Nanobody variants against an AraC family regulator

The target was an AraC family transcriptional regulator from Balneola sp.: MHKIENAVDILGEHITRVTTVAEWAELMGYSSADYFSKKVKTHYGCSPKEIYIQQKIKKIKECLRTSPDDIYYCIARELGFANDTALYKFVNRHTGMCIGSLKRESEKGV

The starting nanobody, numbered sequentially along its chain: QVQLVESGGGLVQVGGSLRLSCVVSGSFGSDANMGWYRQAPGKRREMVADILSLGLPIYAGSVKGRFTISRDNAKKTSYLQMNNVKPEDTGVYYCRLDDGRDYWGQGTQVTVSS

A model of the two together, with the target as the first chain:
Amino acid sequence: MHKIENAVDILGEHITRVTTVAEWAELMGYSSADYFSKKVKTHYGCSPKEIYIQQKIKKIKECLRTSPDDIYYCIARELGFANDTALYKFVNRHTGMCIGSLKRESEKGV
Amino acid sequence: QVQLVESGGGLVQVGGSLRLSCVVSGSFGSDANMGWYRQAPGKRREMVADILSLGLPIYAGSVKGRFTISRDNAKKTSYLQMNNVKPEDTGVYYCRLDDGRDYWGQGTQVTVSS
Repeated sequence: MHKIENAVDILGEHITRVTTVAEWAELMGYSSADYFSKKVKTHYGCSPKEIYIQQKIKKIKECLRTSPDDIYYCIARELGFANDTALYKFVNRHTGMCIGSLKRESEKGV
Repeated sequence: QVQLVESGGGLVQVGGSLRLSCVVSGSFGSDANMGWYRQAPGKRREMVADILSLGLPIYAGSVKGRFTISRDNAKKTSYLQMNNVKPEDTGVYYCRLDDGRDYWGQGTQVTVSS
């Protein structure tokens, strides 16, 4: 069982295969997703879903920045989305941007 | 080449406040998490605070409510506002940048005195 303070880094290392909070809990060695969720909230002060979305969007931006143009289906598959439509919906829901705009932002850098 | 330079460390009395800054030179991915870690003598480096990819701040339980992390992308700078400091906050504070490539600063010493 991993220490709760490592949960966010461990999620980031496995973000391509973790698709639910329950899978994240199992990865951390917790038998109860509810208990894991409470530990995350107590330790970090925010819900595990909020953190998951942050880390998933981070990985999406990384893939968009480093990938050739217009291979969104391949990116979706690598990141555990059913298809490119699922990827587009996730991006729009959580960033308010279409995937093309997110790609341009990601390539621009800071 | 990306380099991280911490500043603002020093001596602070128990219950006092201190603000740490980390300036990033060079270009980095907009996906970056920017965070602060600390290491006390004889202990492992531990996360203090992190700002995640969409701007969500997260904190270690030991500093929640006392410390505030923020970032200014225009200045390529992250800040750690440390309020109501305690002796256990003493240590070397490291800035971290993670845009898929992991970068660390050299560290700045914070010493909390009674």

None of these binders was made or assayed, so every structure and binding effect is a prediction.

Variant 1. The starting nanobody, as the first parent, received L56→Y/R96→L/G100→K. In CDR2, L56 lay against target C46, E50, I51 and Q54, while in CDR3, R96 formed a salt bridge with target D9 and the G100 backbone hydrogen-bonded to target E62. The combination was predicted to destabilize the complex severely, and the model could not place the binder reliably. Crowding at 56 or the loss of the salt bridge could have contributed, but no single substitution could be blamed.

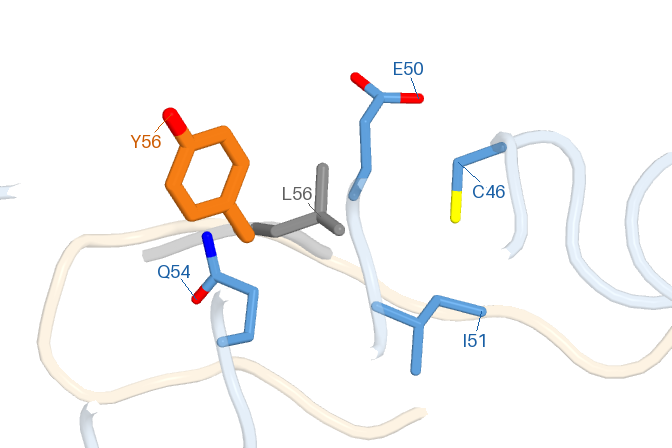
L56→Y overlaid on the parent's pose near target C46, E50, I51 and Q54, with the old side chain gray, the new one orange and target residues blue. Here and below, any dashes link polar atoms that lie close in one sampled model; the text follows the consensus of the predictions, so the two can differ.

Variant 2. F28→Y added a hydroxyl to a CDR1 residue that rested on target V110 and shared a backbone hydrogen bond with it. Predicted stability hardly moved, and the parent stayed. Tyrosine kept both interactions, although the binder's N73 lost touch with V110. The hydroxyl apparently had little to offer a nonpolar partner.

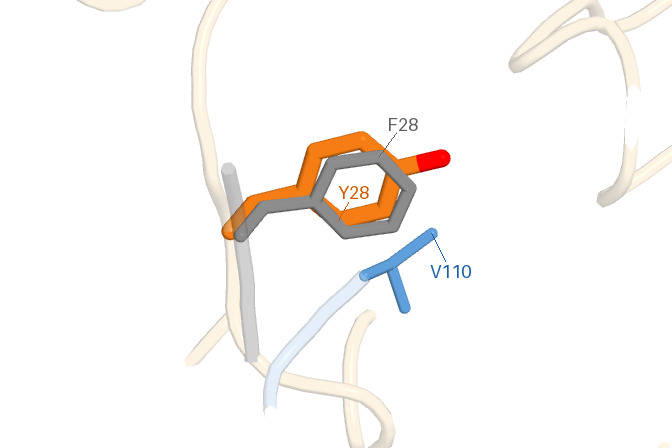
F28→Y beside target V110.

Variant 3. L52→K replaced a CDR2 leucine that sat against target I51 and Q54. This was predicted to destabilize the complex greatly, leaving no trustworthy binding arrangement. Lysine probably brought a charge into a spot suited to hydrocarbon, where shedding water would be costly.

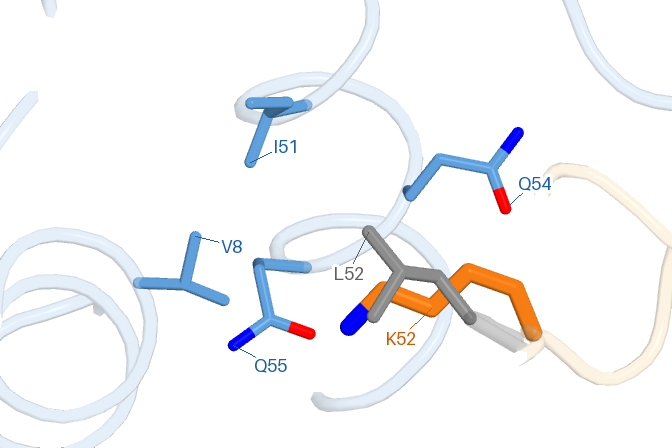
L52→K overlaid on the parent's pose, with target V8, I51, Q54 and Q55.

Variant 4. D98→N neutralized a CDR3 aspartate that engaged target K58 through a salt bridge and a backbone hydrogen bond, but also lay near the like-charged target E62. The substitution was predicted to stabilize the complex, and this variant became the parent. Asparagine kept the backbone bond and traded the salt bridge for a hydrogen bond to K58. Relief from repulsion by E62 seemingly outweighed the lost ion pair.

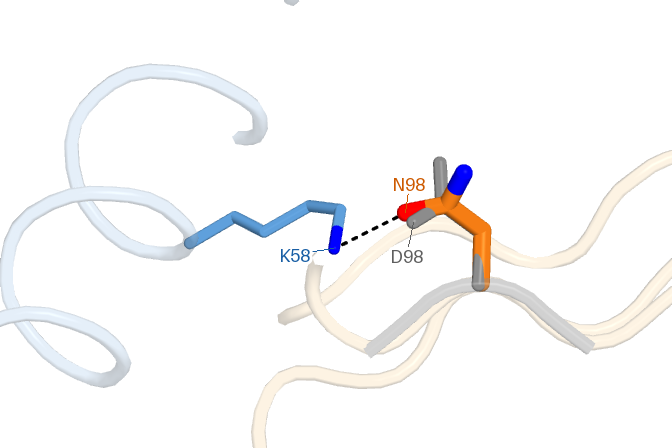
D98→N beside target K58.

Variant 5. G29→L put a side chain on a CDR1 glycine that only grazed target R65 and V110. The prediction was a large destabilization, so the parent was retained. Leucine settled against R65, and hydrogen bonds appeared from binder Y37 to target D9 and from binder S53 to the backbone of target Q54. However, the binder's D31 lost its packing and salt bridge with target K58. The loop may have needed glycine's flexibility or small size to position its neighbors.

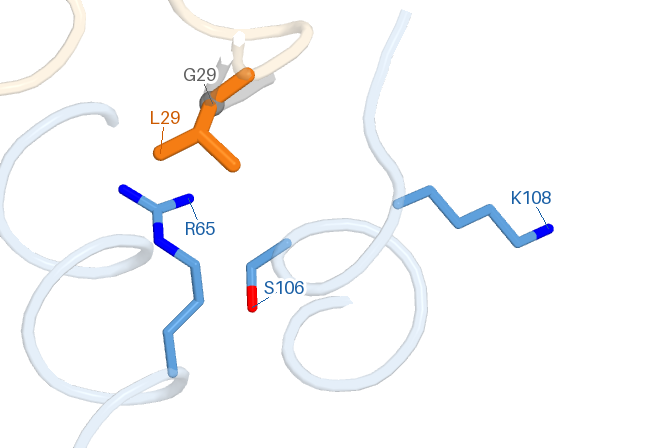
G29→L with target R65, S106 and K108.

Variant 6. Y59→R exchanged a CDR2 tyrosine that had only slight contact with target H43 and Y44. The complex was predicted to be stabilized, and the arginine was carried forward. R59 hydrogen-bonded to the backbone of target T42 and H43 and made a main-chain hydrogen bond with Y44, while the binder's I58 gained contact with target C46 and I51. These target residues lie around the end of a helix, where exposed carbonyls would plausibly welcome a long, positively charged donor.

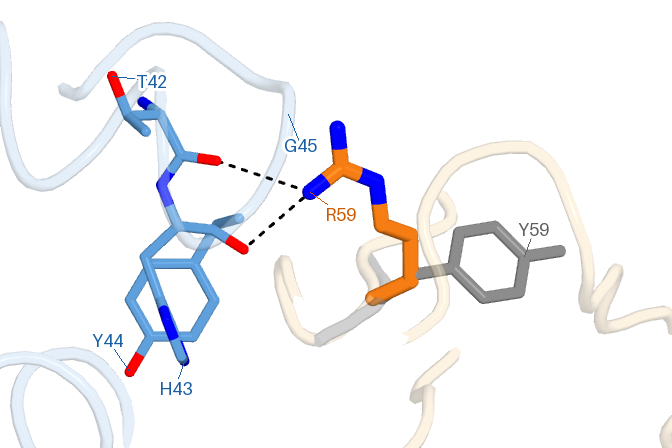
Y59→R with target T42, H43, Y44 and G45.

Variant 7. D31→E/S53→A/G55→D altered CDR1 and CDR2 together. D31 lay against target K58, K61 and E62, with a salt bridge to R65 and a like charge at E62 in its earlier contacts. S53 touched target K58 and hydrogen-bonded to Q54 and K61, and G55 merely brushed target Q54. Together the substitutions were predicted to stabilize the complex, giving a new parent. E31 kept the packing and the R65 bridge, with neither a bridge to K58 nor the close approach to E62's charge. A53 retained the K58 contact and the backbone bond to Q54, while D55 remained peripheral. The binder's S30 now bonded to K61 through its side chain instead of its backbone, and its D99 gained a salt bridge with R65, although S27 and G100 lost hydrogen bonds. Better charge pairing may explain the gain, but the credit belonged to the set.

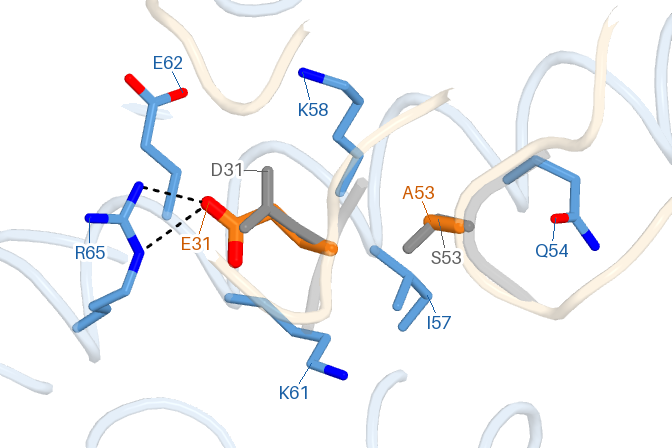
D31→E/S53→A with target Q54, I57, K58, K61, E62 and R65.

Variant 8. F28→Y/E31→P/I58→L changed the ring on target V110, the glutamate paired with target R65, and a CDR2 isoleucine nestled among target V8, Y44, C46 and I51. A strong destabilization was predicted, and none of the three was kept. Y28 still held V110, but P31 lost R65 and E62, and L58 no longer reached V8. Despite a few new contacts elsewhere, the binder's S30 also lost its bond to target K61, and N98 its backbone bond to target K58. Since F28→Y alone had been neutral, the rigid, uncharged proline and the differently branched leucine were the likelier causes.

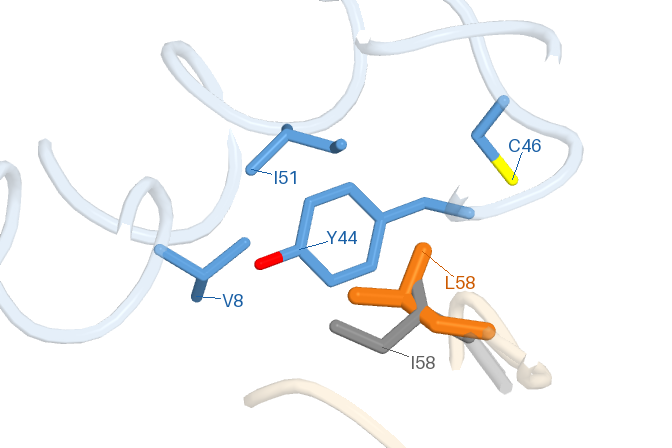
I58→L among target V8, Y44, C46 and I51.

Variant 9. L54→Y enlarged a CDR2 leucine that contacted target Q54 and I57 and hydrogen-bonded to Q54 through its backbone. It was predicted to destabilize the complex markedly and was dropped. Tyrosine kept the backbone bond and I57, but exchanged packing against Q54 for target T95. The binder's D99 lost its salt bridge with target R65, while S27 regained a bond to target V110. The flat ring probably fitted this surface less well than leucine.

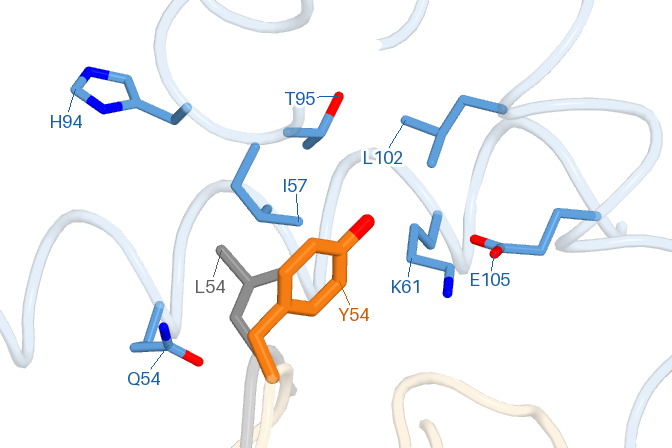
L54→Y with target Q54, I57, K61, H94, T95, L102 and E105.

Variant 10. F28→Y/L54→F/D55→Y combined substitutions at the ring on target V110, the leucine on target Q54 and I57, and the aspartate at the fringe of Q54. The modelled complex was greatly destabilized, and the parent stood. Y28 kept its contacts and Y55 stayed marginal, while F54 shifted from Q54 toward target T95 as tyrosine had. The binder's A53 lost its backbone bond to Q54, and its I58 came away from target V8. This was consistent with a poor fit for aromatics at 54, although losing the charge at 55 could also have mattered.

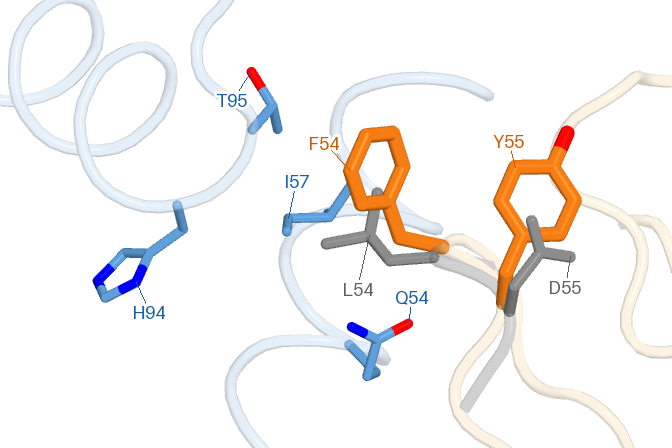
L54→F/D55→Y with target Q54, I57, H94 and T95.

Variant 11. E31→K reversed the charge of the CDR1 residue that lay against target K58, K61 and E62 and paired with R65. The reversal was predicted to destabilize the complex drastically, and no dependable binding geometry emerged. Lysine would have forfeited the salt bridge and faced three positive side chains, a repulsion that E62 alone was unlikely to offset.

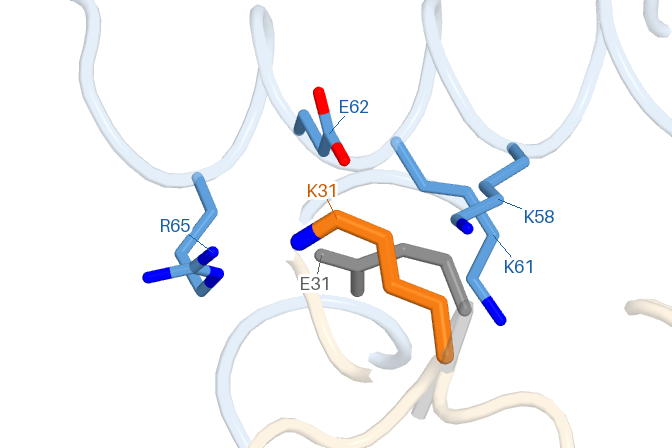
E31→K with target K58, K61, E62 and R65.

Variant 12. A53→N introduced an amide where the CDR2 alanine touched target K58 and made a backbone hydrogen bond to target Q54. The complex was predicted to be destabilized, so alanine stayed. Asparagine preserved both contacts and added hydrogen bonds to target K61 and the Q54 backbone. However, the binder's S30 lost K61, and its D99 lost the salt bridge with target R65. The larger side chain seemed to gain its bonds at the expense of existing ones.

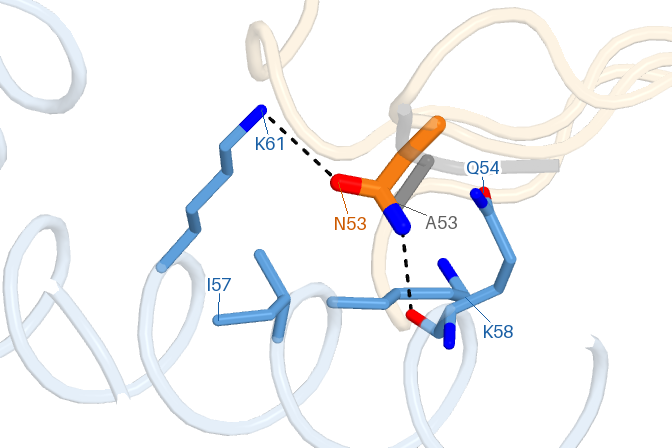
A53→N with target Q54, I57, K58 and K61.

Variant 13. S27→D placed a negative charge on a CDR1 serine that by now only skimmed target V110. Predicted stability was essentially unchanged, and the parent was kept. Aspartate was just as loosely engaged, presumably leaving its charge in the solvent.

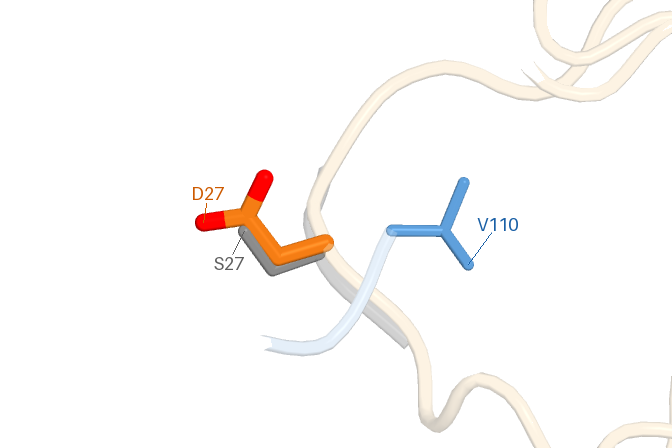
S27→D beside target V110.

Variant 14. N98→Q lengthened the CDR3 amide that hydrogen-bonded to target K58 through both side chain and backbone. This was predicted to leave the complex about as stable as the parent, which was retained. Glutamine kept only the backbone bond. The binder's D99 lost a backbone bond to target R65, and R101 moved away from that like charge, while E31 drew closer to target E62. The tolerance suggested that shedding the negative charge at 98 had mattered more than asparagine's particular hydrogen bond.

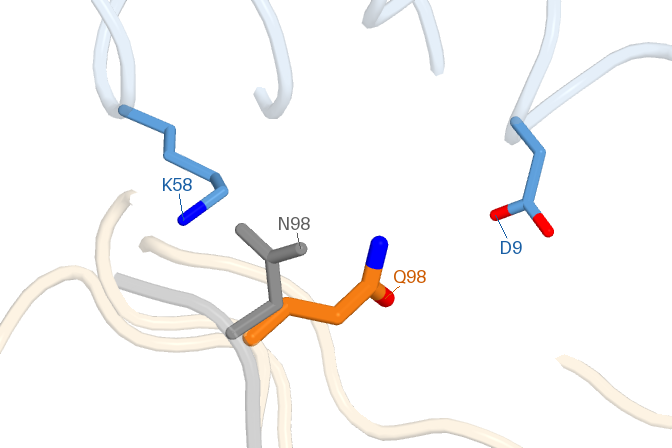
N98→Q with target D9 and K58.

Variant 15. R59→Y/G100→Y/R101→G restored the CDR2 tyrosine and changed two CDR3 residues. R59 bonded to the backbone of target H43 and Y44, G100 lightly touched target K58 and E62, and R101 sat near the like-charged target R65. The set was predicted to destabilize the complex and was not adopted. Y100 lay against target E62, R65 and T66, hydrogen-bonding to T66 and the E62 backbone, while G101 made no lasting contact. Y59 lost the arginine's bonds, and the binder's I58 lost target I51. Given variant 6, the reversion at 59 was a likely cause, leaving the value of the CDR3 substitutions unresolved.

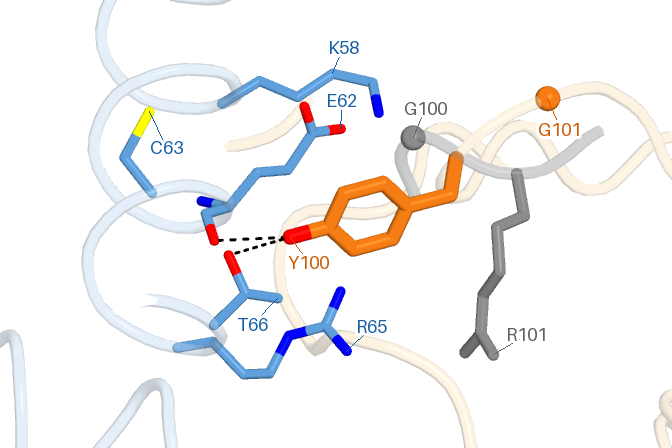
G100→Y/R101→G with target K58, E62, C63, R65 and T66.

Variant 16. F28→W enlarged the CDR1 ring that rested on target V110 beside their shared backbone hydrogen bond. The prediction showed no appreciable change in stability, and phenylalanine remained. Tryptophan kept both interactions, while the binder's S27 gained a bond to the V110 backbone and N73 lost contact with it. This site apparently had room for any of the aromatics tried.

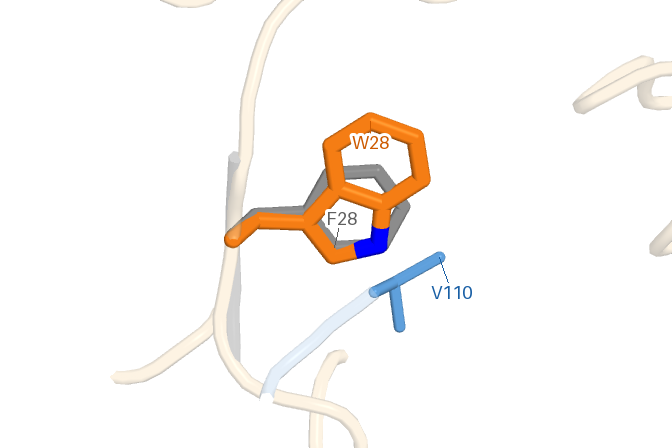
F28→W beside target V110.

Variant 17. A53→K put a long, charged side chain in place of the CDR2 alanine that touched target K58 and bonded to target Q54 through its backbone. It was predicted to destabilize the complex sharply, with no credible bound arrangement. Lysine probably added repulsion from target K58 and K61 to the problem of size suggested by asparagine.

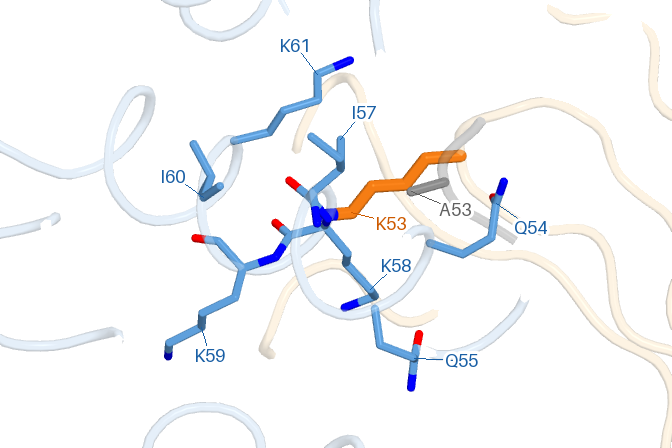
A53→K overlaid on the parent's pose, with target Q54, Q55, I57, K58, K59, I60 and K61.

The best design overall was variant 7, carrying D31→E/S53→A/G55→D/Y59→R/D98→N. It was predicted to form a far more stable complex than the starting nanobody, with a confidently modelled interface.

Its sequence was: QVQLVESGGGLVQVGGSLRLSCVVSGSFGSEANMGWYRQAPGKRREMVADILALDLPIRAGSVKGRFTISRDNAKKTSYLQMNNVKPEDTGVYYCRLNDGRDYWGQGTQVTVSS

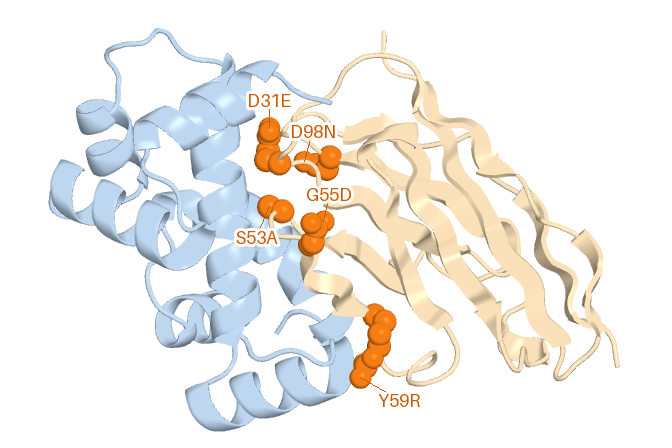
The final complex, with the target pale blue, the binder pale orange and the side chains that differ from the start as orange spheres.

For this target, the predictions favor a binder that covers the surface around V8, Y44, I51, Q54 and I57 with aliphatic CDR2 side chains. Leucine was preferred at binder positions 52 and 54, while the support for L56 and I58 came only from combined substitutions. Beside them, arginine at 59 suited the target backbone around H43 and Y44.

Facing target K58, K61, E62 and R65, the predictions favor an acidic residue at binder position 31, a neutral amide at 98 and a small side chain at 53. They also favor glycine at 29, and accept phenylalanine, tyrosine or tryptophan at 28 against target V110. They argue against lysine at 31, 52 or 53, an aromatic ring at 54, and new contacts that come at the cost of established pairings with the target's basic side chains.